Reading a nanobody interface, one mutation at a time

The surface this nanobody covers is a largely nonpolar patch of strands and neighbouring loops. It belongs to an Actinomycetes membrane protein implicated in regulation of membrane protease activity, possibly represented here by a single domain.

Target sequence: MDPEVVGKLGTVVTRIRGGERPGEVVVLVRGTKETFIAYSDDPIDLDETVLVFSSRGNRAVDVTPAPWAVV

Starting nanobody: EVQLVESGGGLVQPGGSLRLSCAASGFRLSDVLMSWVRQAPGKGLEWVAVIHPKVDYTDYVDSVKGRFTISRDNAKKSLYLQMNSLRAEDTAVYYCARVKPITGITLLDGIDVRGQGTLVTVSS

The two are predicted to dock like this:
């Protein structure tokens, strides 16, 4: 569980393939950029901005697209 | 039947405040991303604020940051926009909107339900 990452914006750096096929996101958290394994029901392409809405533990997170946001 | 009904608009002087309300029916606010969007006279739609259904996340267009606050009451099925320090450029029809966030398109293109709008006029 990583509660500090929930509610943060991030950038996709490894394409999220969707379902149980994750990618990777970089999130500014704890004053630094950290990389997380990122899951989403639908695919999300490189360089898209996402919102972390849940932590799975073990540096894995659930994300949703955040097209309104600029990181 | 899914429905959004906005209220609370009116005429206000610059520097004044208004609180917009949005009554939702036919769905749970706790399941969906919600937004306020606006359309100024002769202009296109502009997103104003967004609120996530479950996590503590809100965001705003730069021109309203620090002045506007989006909030919701899931029990009352209501969405709110508190607007402070209003300026003439805030004059617009304001819409409450349900949004499906989709990669590669704007928030506005993800709107699947919106109301009829409520007019806010900021004038001396």
């Amino acid at each position: 569980m990583d509660p500090e990452v929930v509610g943060k914006l991030g950038t996709v750096v490894t394409r999220i393939r969707g379902g149980e096929r994750p990618g990777e996101v970089v999130v500014l958290v704890r004053g630094t950029k950290e990389t997380f394994i990122a899951y989403s029901d639908d695919p999300i392409d490189l360089d898209e901005t996402v919102l972390v809405f849940s932590s799975r533990g073990n540096r894995a997170v659930d994300v949703t697209p955040a097209p309104w946001a600029v990181v | 039947e899914v429905q959004l009904v906005e209220s609370g608009g009116g005429l206000v002087q610059p520097g004044g405040s208004l609180r917009l309300s949005c009554a939702a029916s036919g769905f749970r606010l706790s399941d969906v991303l919600m937004s306020w969007v606006r359309q100024a006279p002769g202009k296109g739609l502009e997103w104003v604020a967004v609120i996530h259904p479950k996590v503590d996340y809100t965001d705003y267009v730069d021109s309203v940051k620090g002045r506007f606050t989006i909030s919701r009451d899931n029990a009352k099925k209501s969405l709110y926009l508190q607007m402070n320090s209003l300026r003439a450029e805030d004059t617009a029809v304001y819409y409450c909107a349900r949004v499906k966030p989709i990669t590669g398109i704007t928030l506005l293109d993800g709107i699947d339900v919106r109301g009829q709008g409520t007019l806010v006029t900021v004038s001396s």

All structures and binding changes come from computer predictions of each variant's interface, not from measurements. Numbering runs sequentially along each chain, without an antibody scheme.

Initially, target Trp68 meets binder Leu33, Trp47, Val50, Tyr57, Asp59 and Leu107. The binder's CDR2 loop also covers target Val6, Leu9, Leu51 and Phe53, while CDR3 reaches target Ile44, Glu48 and Pro65. Each design adds one binder mutation to the baseline, meaning the best design so far, and is compared with it.

Problem: What does H52F, in CDR2, do to the starting nanobody?

Solution: It is predicted to diminish binding. Binder His52 rests against target Leu51 and Phe53, whereas the phenylalanine variant cannot be placed reliably. Despite those nonpolar neighbours, the smaller, polar ring may fit better.

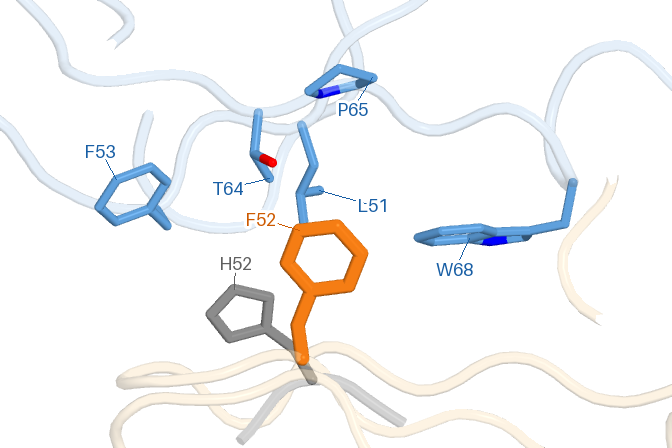
H52F near target Leu51 and Phe53, with the old side chain gray, the new one orange and target residues blue. Dashes in these pictures mark polar contacts in a single prediction; a bond that most other predictions lack is treated as absent in the text.

Problem: How does a larger ring fare in CDR2, with Y57W?

Solution: It underperforms in silico. Binder Tyr57 touches target Leu9, Leu51 and Trp68, hydrogen bonding to the last. Tryptophan yields no dependable pose, perhaps because it is too broad for that space.

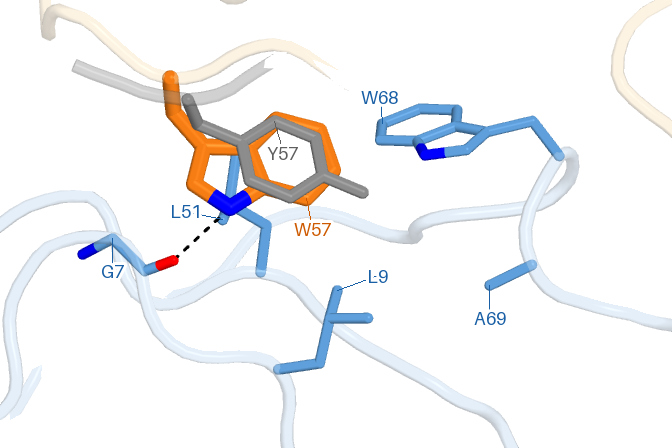
Y57W beside target Leu9, Leu51 and Trp68.

Problem: And a smaller ring, with Y57H?

Solution: This is predicted to destabilize the complex, and the docking becomes uncertain. Histidine may cover the two target leucines less well than tyrosine.

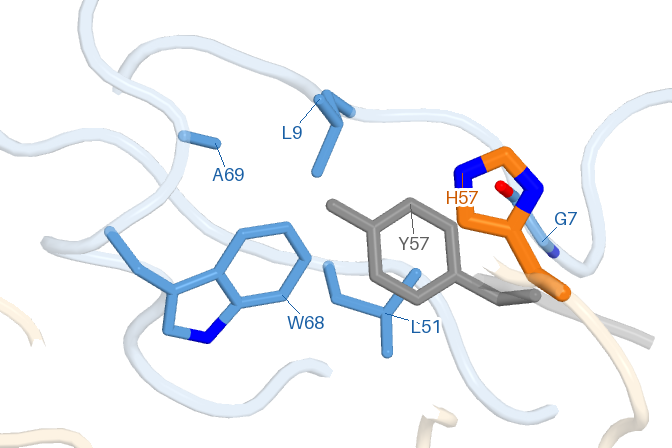
Y57H with target Leu9, Leu51 and Trp68.

Problem: What follows from trimming a CDR3 side chain with T103A?

Solution: It is predicted to boost binding greatly, and becomes the baseline. Binder Thr103 contacts target Ile44, Glu48 and Pro65, with a hydrogen bond to Glu48. Alanine keeps only the packing against Glu48 and Pro65, but binder Pro101 now reaches target Trp68. A smaller residue may let the loop settle, outweighing the lost bond.

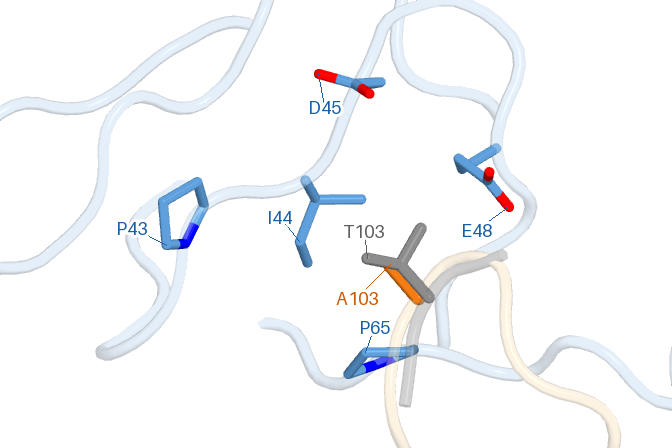
T103A near target Ile44, Glu48 and Pro65.

Problem: What if CDR3 trades proline for tyrosine, in P101Y?

Solution: The design underperforms badly in silico. Binder Pro101 lies against target Pro65 and Trp68, and tyrosine leaves no trustworthy pose. Proline's compact ring probably both fits there and constrains the loop.

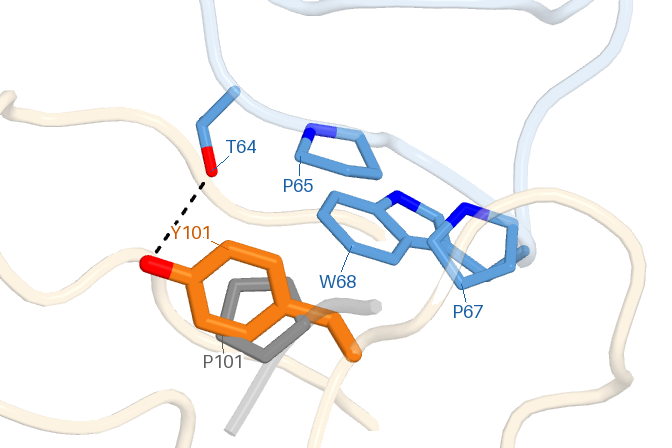
P101Y beside target Pro65 and Trp68.

Problem: How does Y57V, a short branched side chain in CDR2, compare?

Solution: It is predicted to diminish binding sharply. No reliable arrangement emerges, but valine lacks tyrosine's hydroxyl and probably cannot span target Leu9, Leu51 and Trp68.

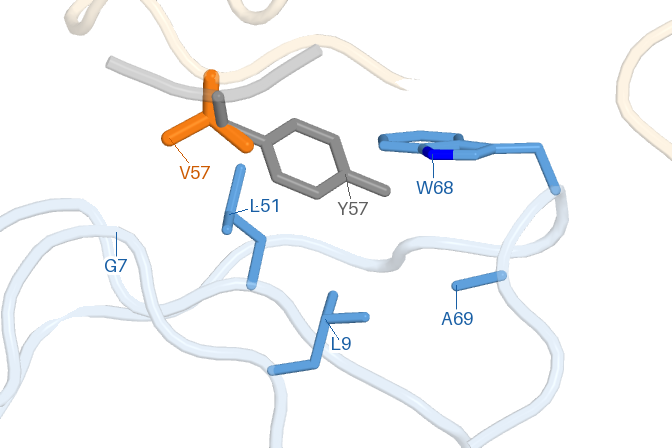
Y57V near target Leu9, Leu51 and Trp68.

Problem: What does tryptophan do in CDR3, with P101W?

Solution: It is predicted to destabilize the complex severely, with the binder's placement unresolved. The double ring plausibly crowds target Pro65 and Trp68, where proline sits.

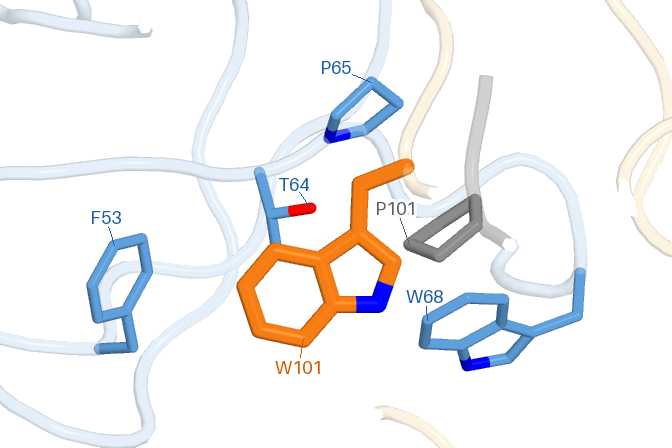
P101W with target Pro65 and Trp68.

Problem: What happens when Y57F removes just a hydroxyl?

Solution: The design underperforms in silico. Phenylalanine still touches target Leu9, Leu51 and Trp68 but loses the hydrogen bond. Binder Asp59 forms one to Trp68 instead, while binder Pro101 loses contact with that tryptophan. The hydroxyl appears to add something the ring alone cannot.

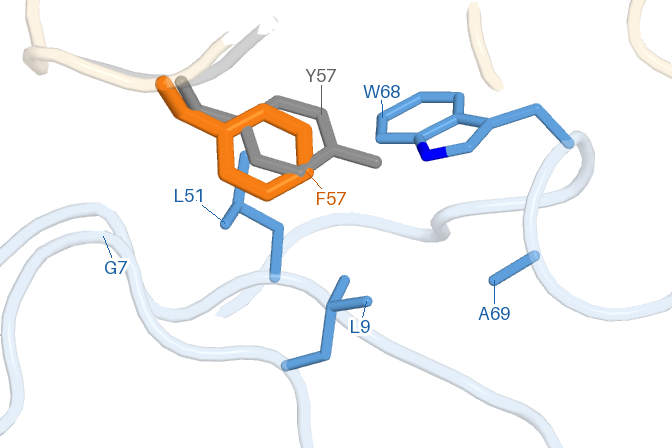
Y57F beside target Leu9, Leu51 and Trp68.

Problem: Where does Y57I, nonpolar but ringless, rank?

Solution: It underperforms by a wide margin in silico. Isoleucine keeps target Leu51 but exchanges Leu9 and Trp68 for Val6, Gly7 and Phe53. Binder His52 gains packing against target Phe53, binder Val55 leaves target Val6 and Phe53, and binder Pro101 leaves target Trp68. This reshuffling suggests that tyrosine holds the interface in register.

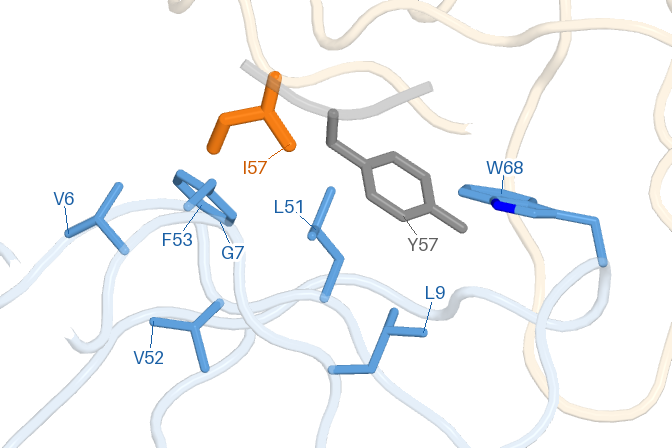
Y57I among target Val6, Gly7, Leu51 and Phe53.

Problem: What comes of shrinking position 103 again, with A103G?

Solution: It is predicted to diminish binding. Glycine only grazes target Glu48 and Pro65, and binder Pro101 loses target Trp68. Alanine's methyl seems a good compromise, supplying contact without threonine's bulk or glycine's flexibility.

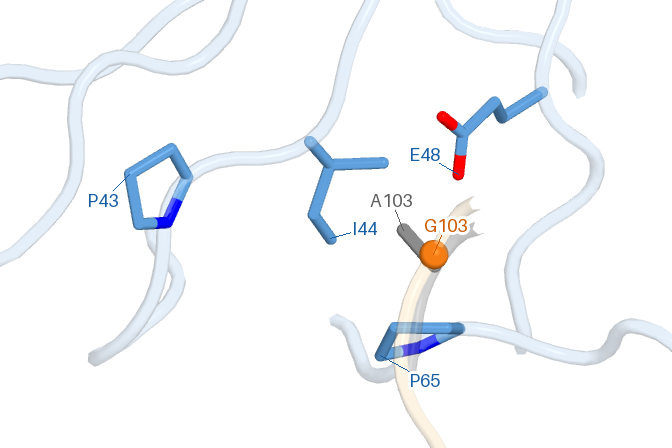
A103G near target Glu48 and Pro65.

Problem: How does CDR2 respond to the amide of V50Q?

Solution: The mutation is predicted to destabilize the complex greatly. Binder Val50 presses against target Trp68, while the variant has no convincing pose. A longer, polar side chain probably suits that contact poorly.

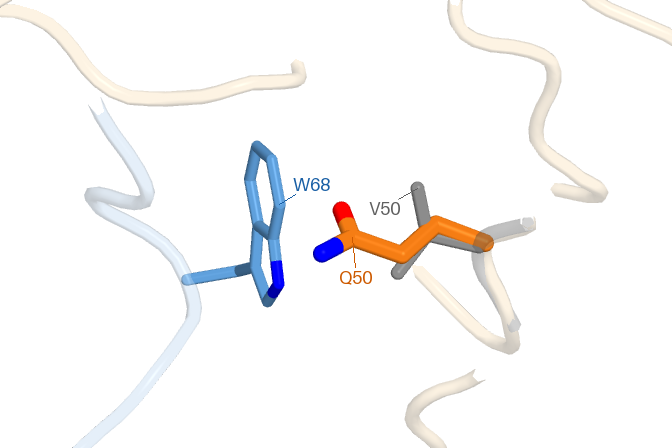
V50Q laid onto the earlier design's pose, beside target Trp68.

Problem: What if D59G removes an acidic side chain from CDR2?

Solution: It underperforms in silico. Binder Asp59 touches target Trp68, but glycine makes no consistent contact. Binder Pro101 also loses target Pro65 and Trp68, suggesting that the effect spreads to CDR3.

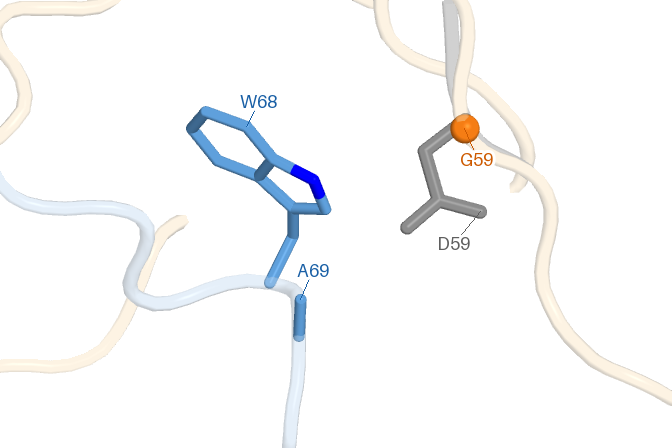
D59G near target Trp68 and Ala69.

Problem: What about an aromatic ring at position 50, with V50Y?

Solution: This is predicted to diminish binding steeply, and no clear pose replaces valine's contact with target Trp68. Taken with glutamine, tyrosine suggests there is room only for something compact.

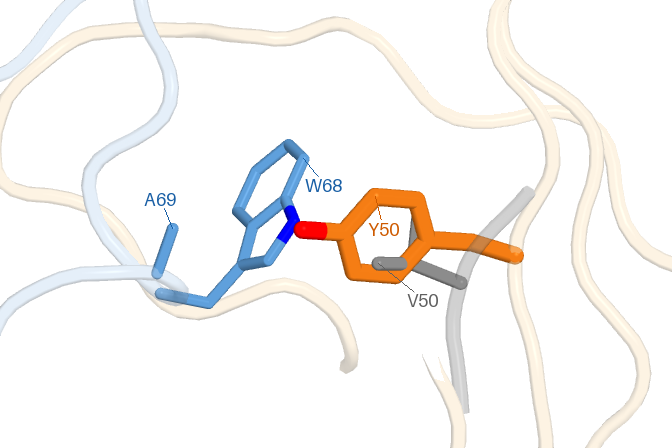
V50Y beside target Trp68 and Ala69.

Problem: How does P101R, a positive charge in CDR3, perform?

Solution: It underperforms heavily in silico and cannot be docked with confidence. Like both aromatic replacements, arginine gives up the small, rigid ring that seems to suit target Pro65 and Trp68.

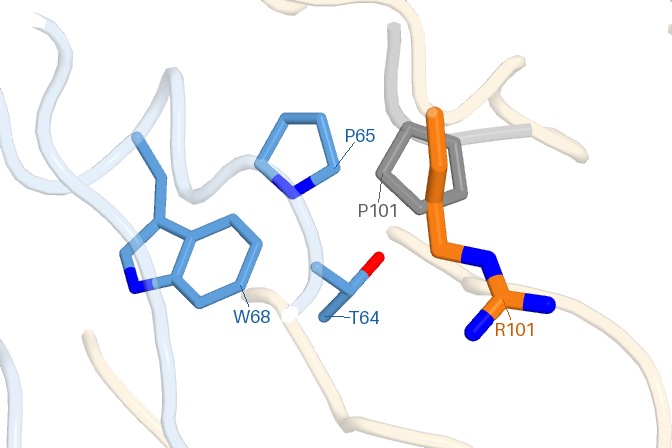
P101R with target Pro65 and Trp68.

Problem: What does a neutral polar residue do at position 59, in D59T?

Solution: It is predicted to destabilize the complex strongly, leaving the pose uncertain. Threonine branches close to the backbone and may fit awkwardly where aspartate meets target Trp68.

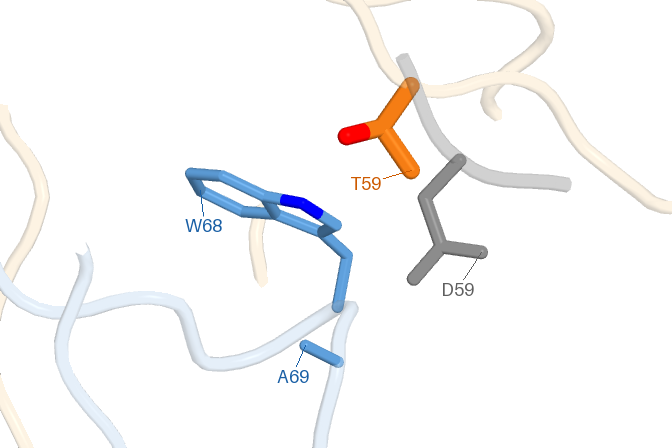
D59T near target Trp68 and Ala69.

Problem: What happens in CDR1 with L33F?

Solution: The design outperforms the baseline in silico and replaces it. Binder Leu33 touches only target Trp68, while phenylalanine also reaches target Leu51 and Thr64. The broader ring apparently fills spare room between the tryptophan and the strands.

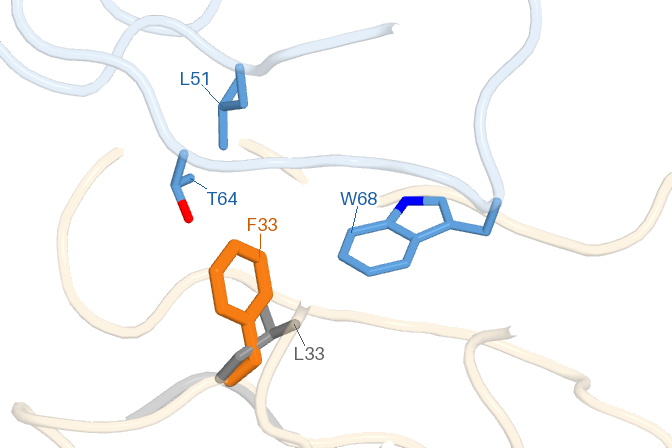
L33F among target Leu51, Thr64 and Trp68.

Problem: How does I105R, exchanging a nonpolar CDR3 residue for a charged one, fare?

Solution: It is predicted to stabilize the complex and is carried forward. Both side chains merely brush target Pro67, so local contacts do not explain the gain. Elsewhere, binder His52 picks up packing against target Phe53, a contact also seen at the start.

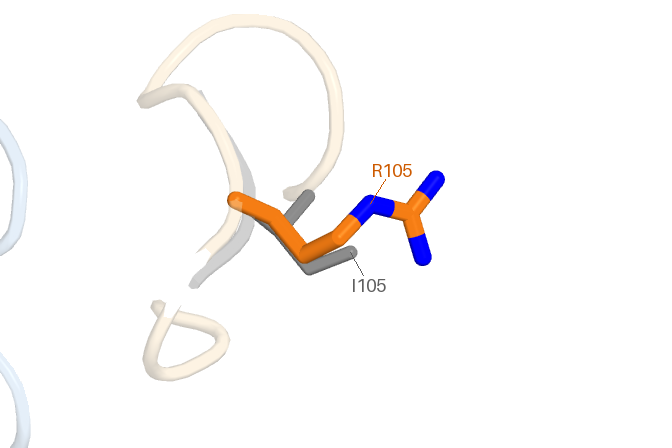
I105R in close-up, with no target residue near enough to draw.

Problem: What if position 59 turns nonpolar, with D59I?

Solution: The mutation is predicted to diminish binding greatly. Aspartate's contact with target Trp68 gives way to an unresolved pose. Isoleucine shares threonine's branching and lack of charge, and either could be responsible.

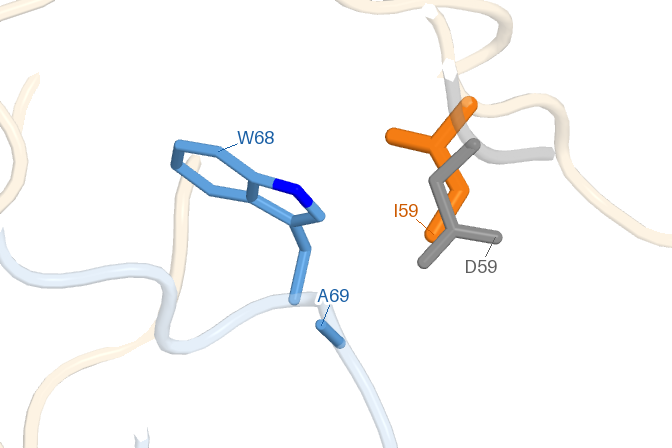
D59I beside target Trp68 and Ala69.

Problem: What does I102N, placing an amide in CDR3, do?

Solution: It underperforms severely in silico. Either residue only skims target Pro65 and Pro67. Binder Val55 gains target Gly7, while binder His52 loses target Phe53. These shifts hardly explain so large a drop, though isoleucine might support the loop's shape.

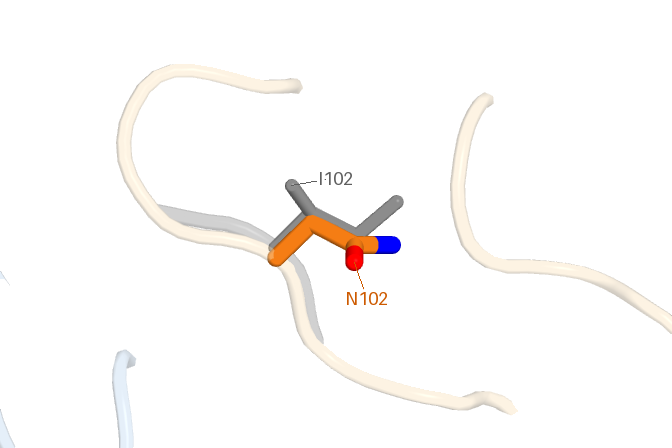
I102N in close-up, with no target residue near enough to draw.

The best design overall is L33F/T103A/I105R, which far outperforms the start in silico and has a confidently predicted interface.

Final nanobody: EVQLVESGGGLVQPGGSLRLSCAASGFRLSDVFMSWVRQAPGKGLEWVAVIHPKVDYTDYVDSVKGRFTISRDNAKKSLYLQMNSLRAEDTAVYYCARVKPIAGRTLLDGIDVRGQGTLVTVSS

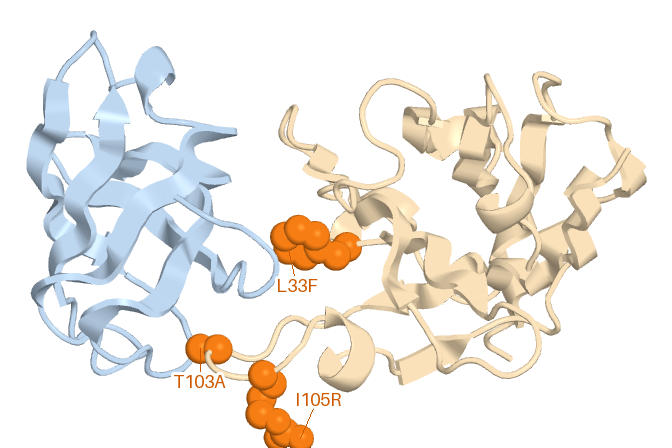
The whole final complex, with the target pale blue, the binder pale orange and the L33F/T103A/I105R side chains as orange spheres.

What, then, does this target want? The predictions favor a close enclosure of its Trp68 by binder Phe33, Trp47, Val50, Tyr57, Asp59, Pro101 and Leu107. That means an aromatic ring at 33, compact valine at 50, tyrosine with its hydroxyl at 57, aspartate at 59 and rigid proline at 101. Alongside, binder His52 covers target Leu51 and Phe53, and binder Val55 covers target Val6 and Phe53. Binder positions 47, 55 and 107 make contact but go untested.

In CDR3, the predictions favor alanine at 103, which in the final complex meets target Ile44, Glu48 and Pro65 while the backbone of binder Gly104 hydrogen bonds to Glu48. They also prefer binder Ile102 and Arg105, despite little direct contact. They argue against bulkier residues at 50 or 101, glycine at 59 or 103, threonine or isoleucine at 59, phenylalanine at 52, asparagine at 102, and every tested replacement of binder Tyr57.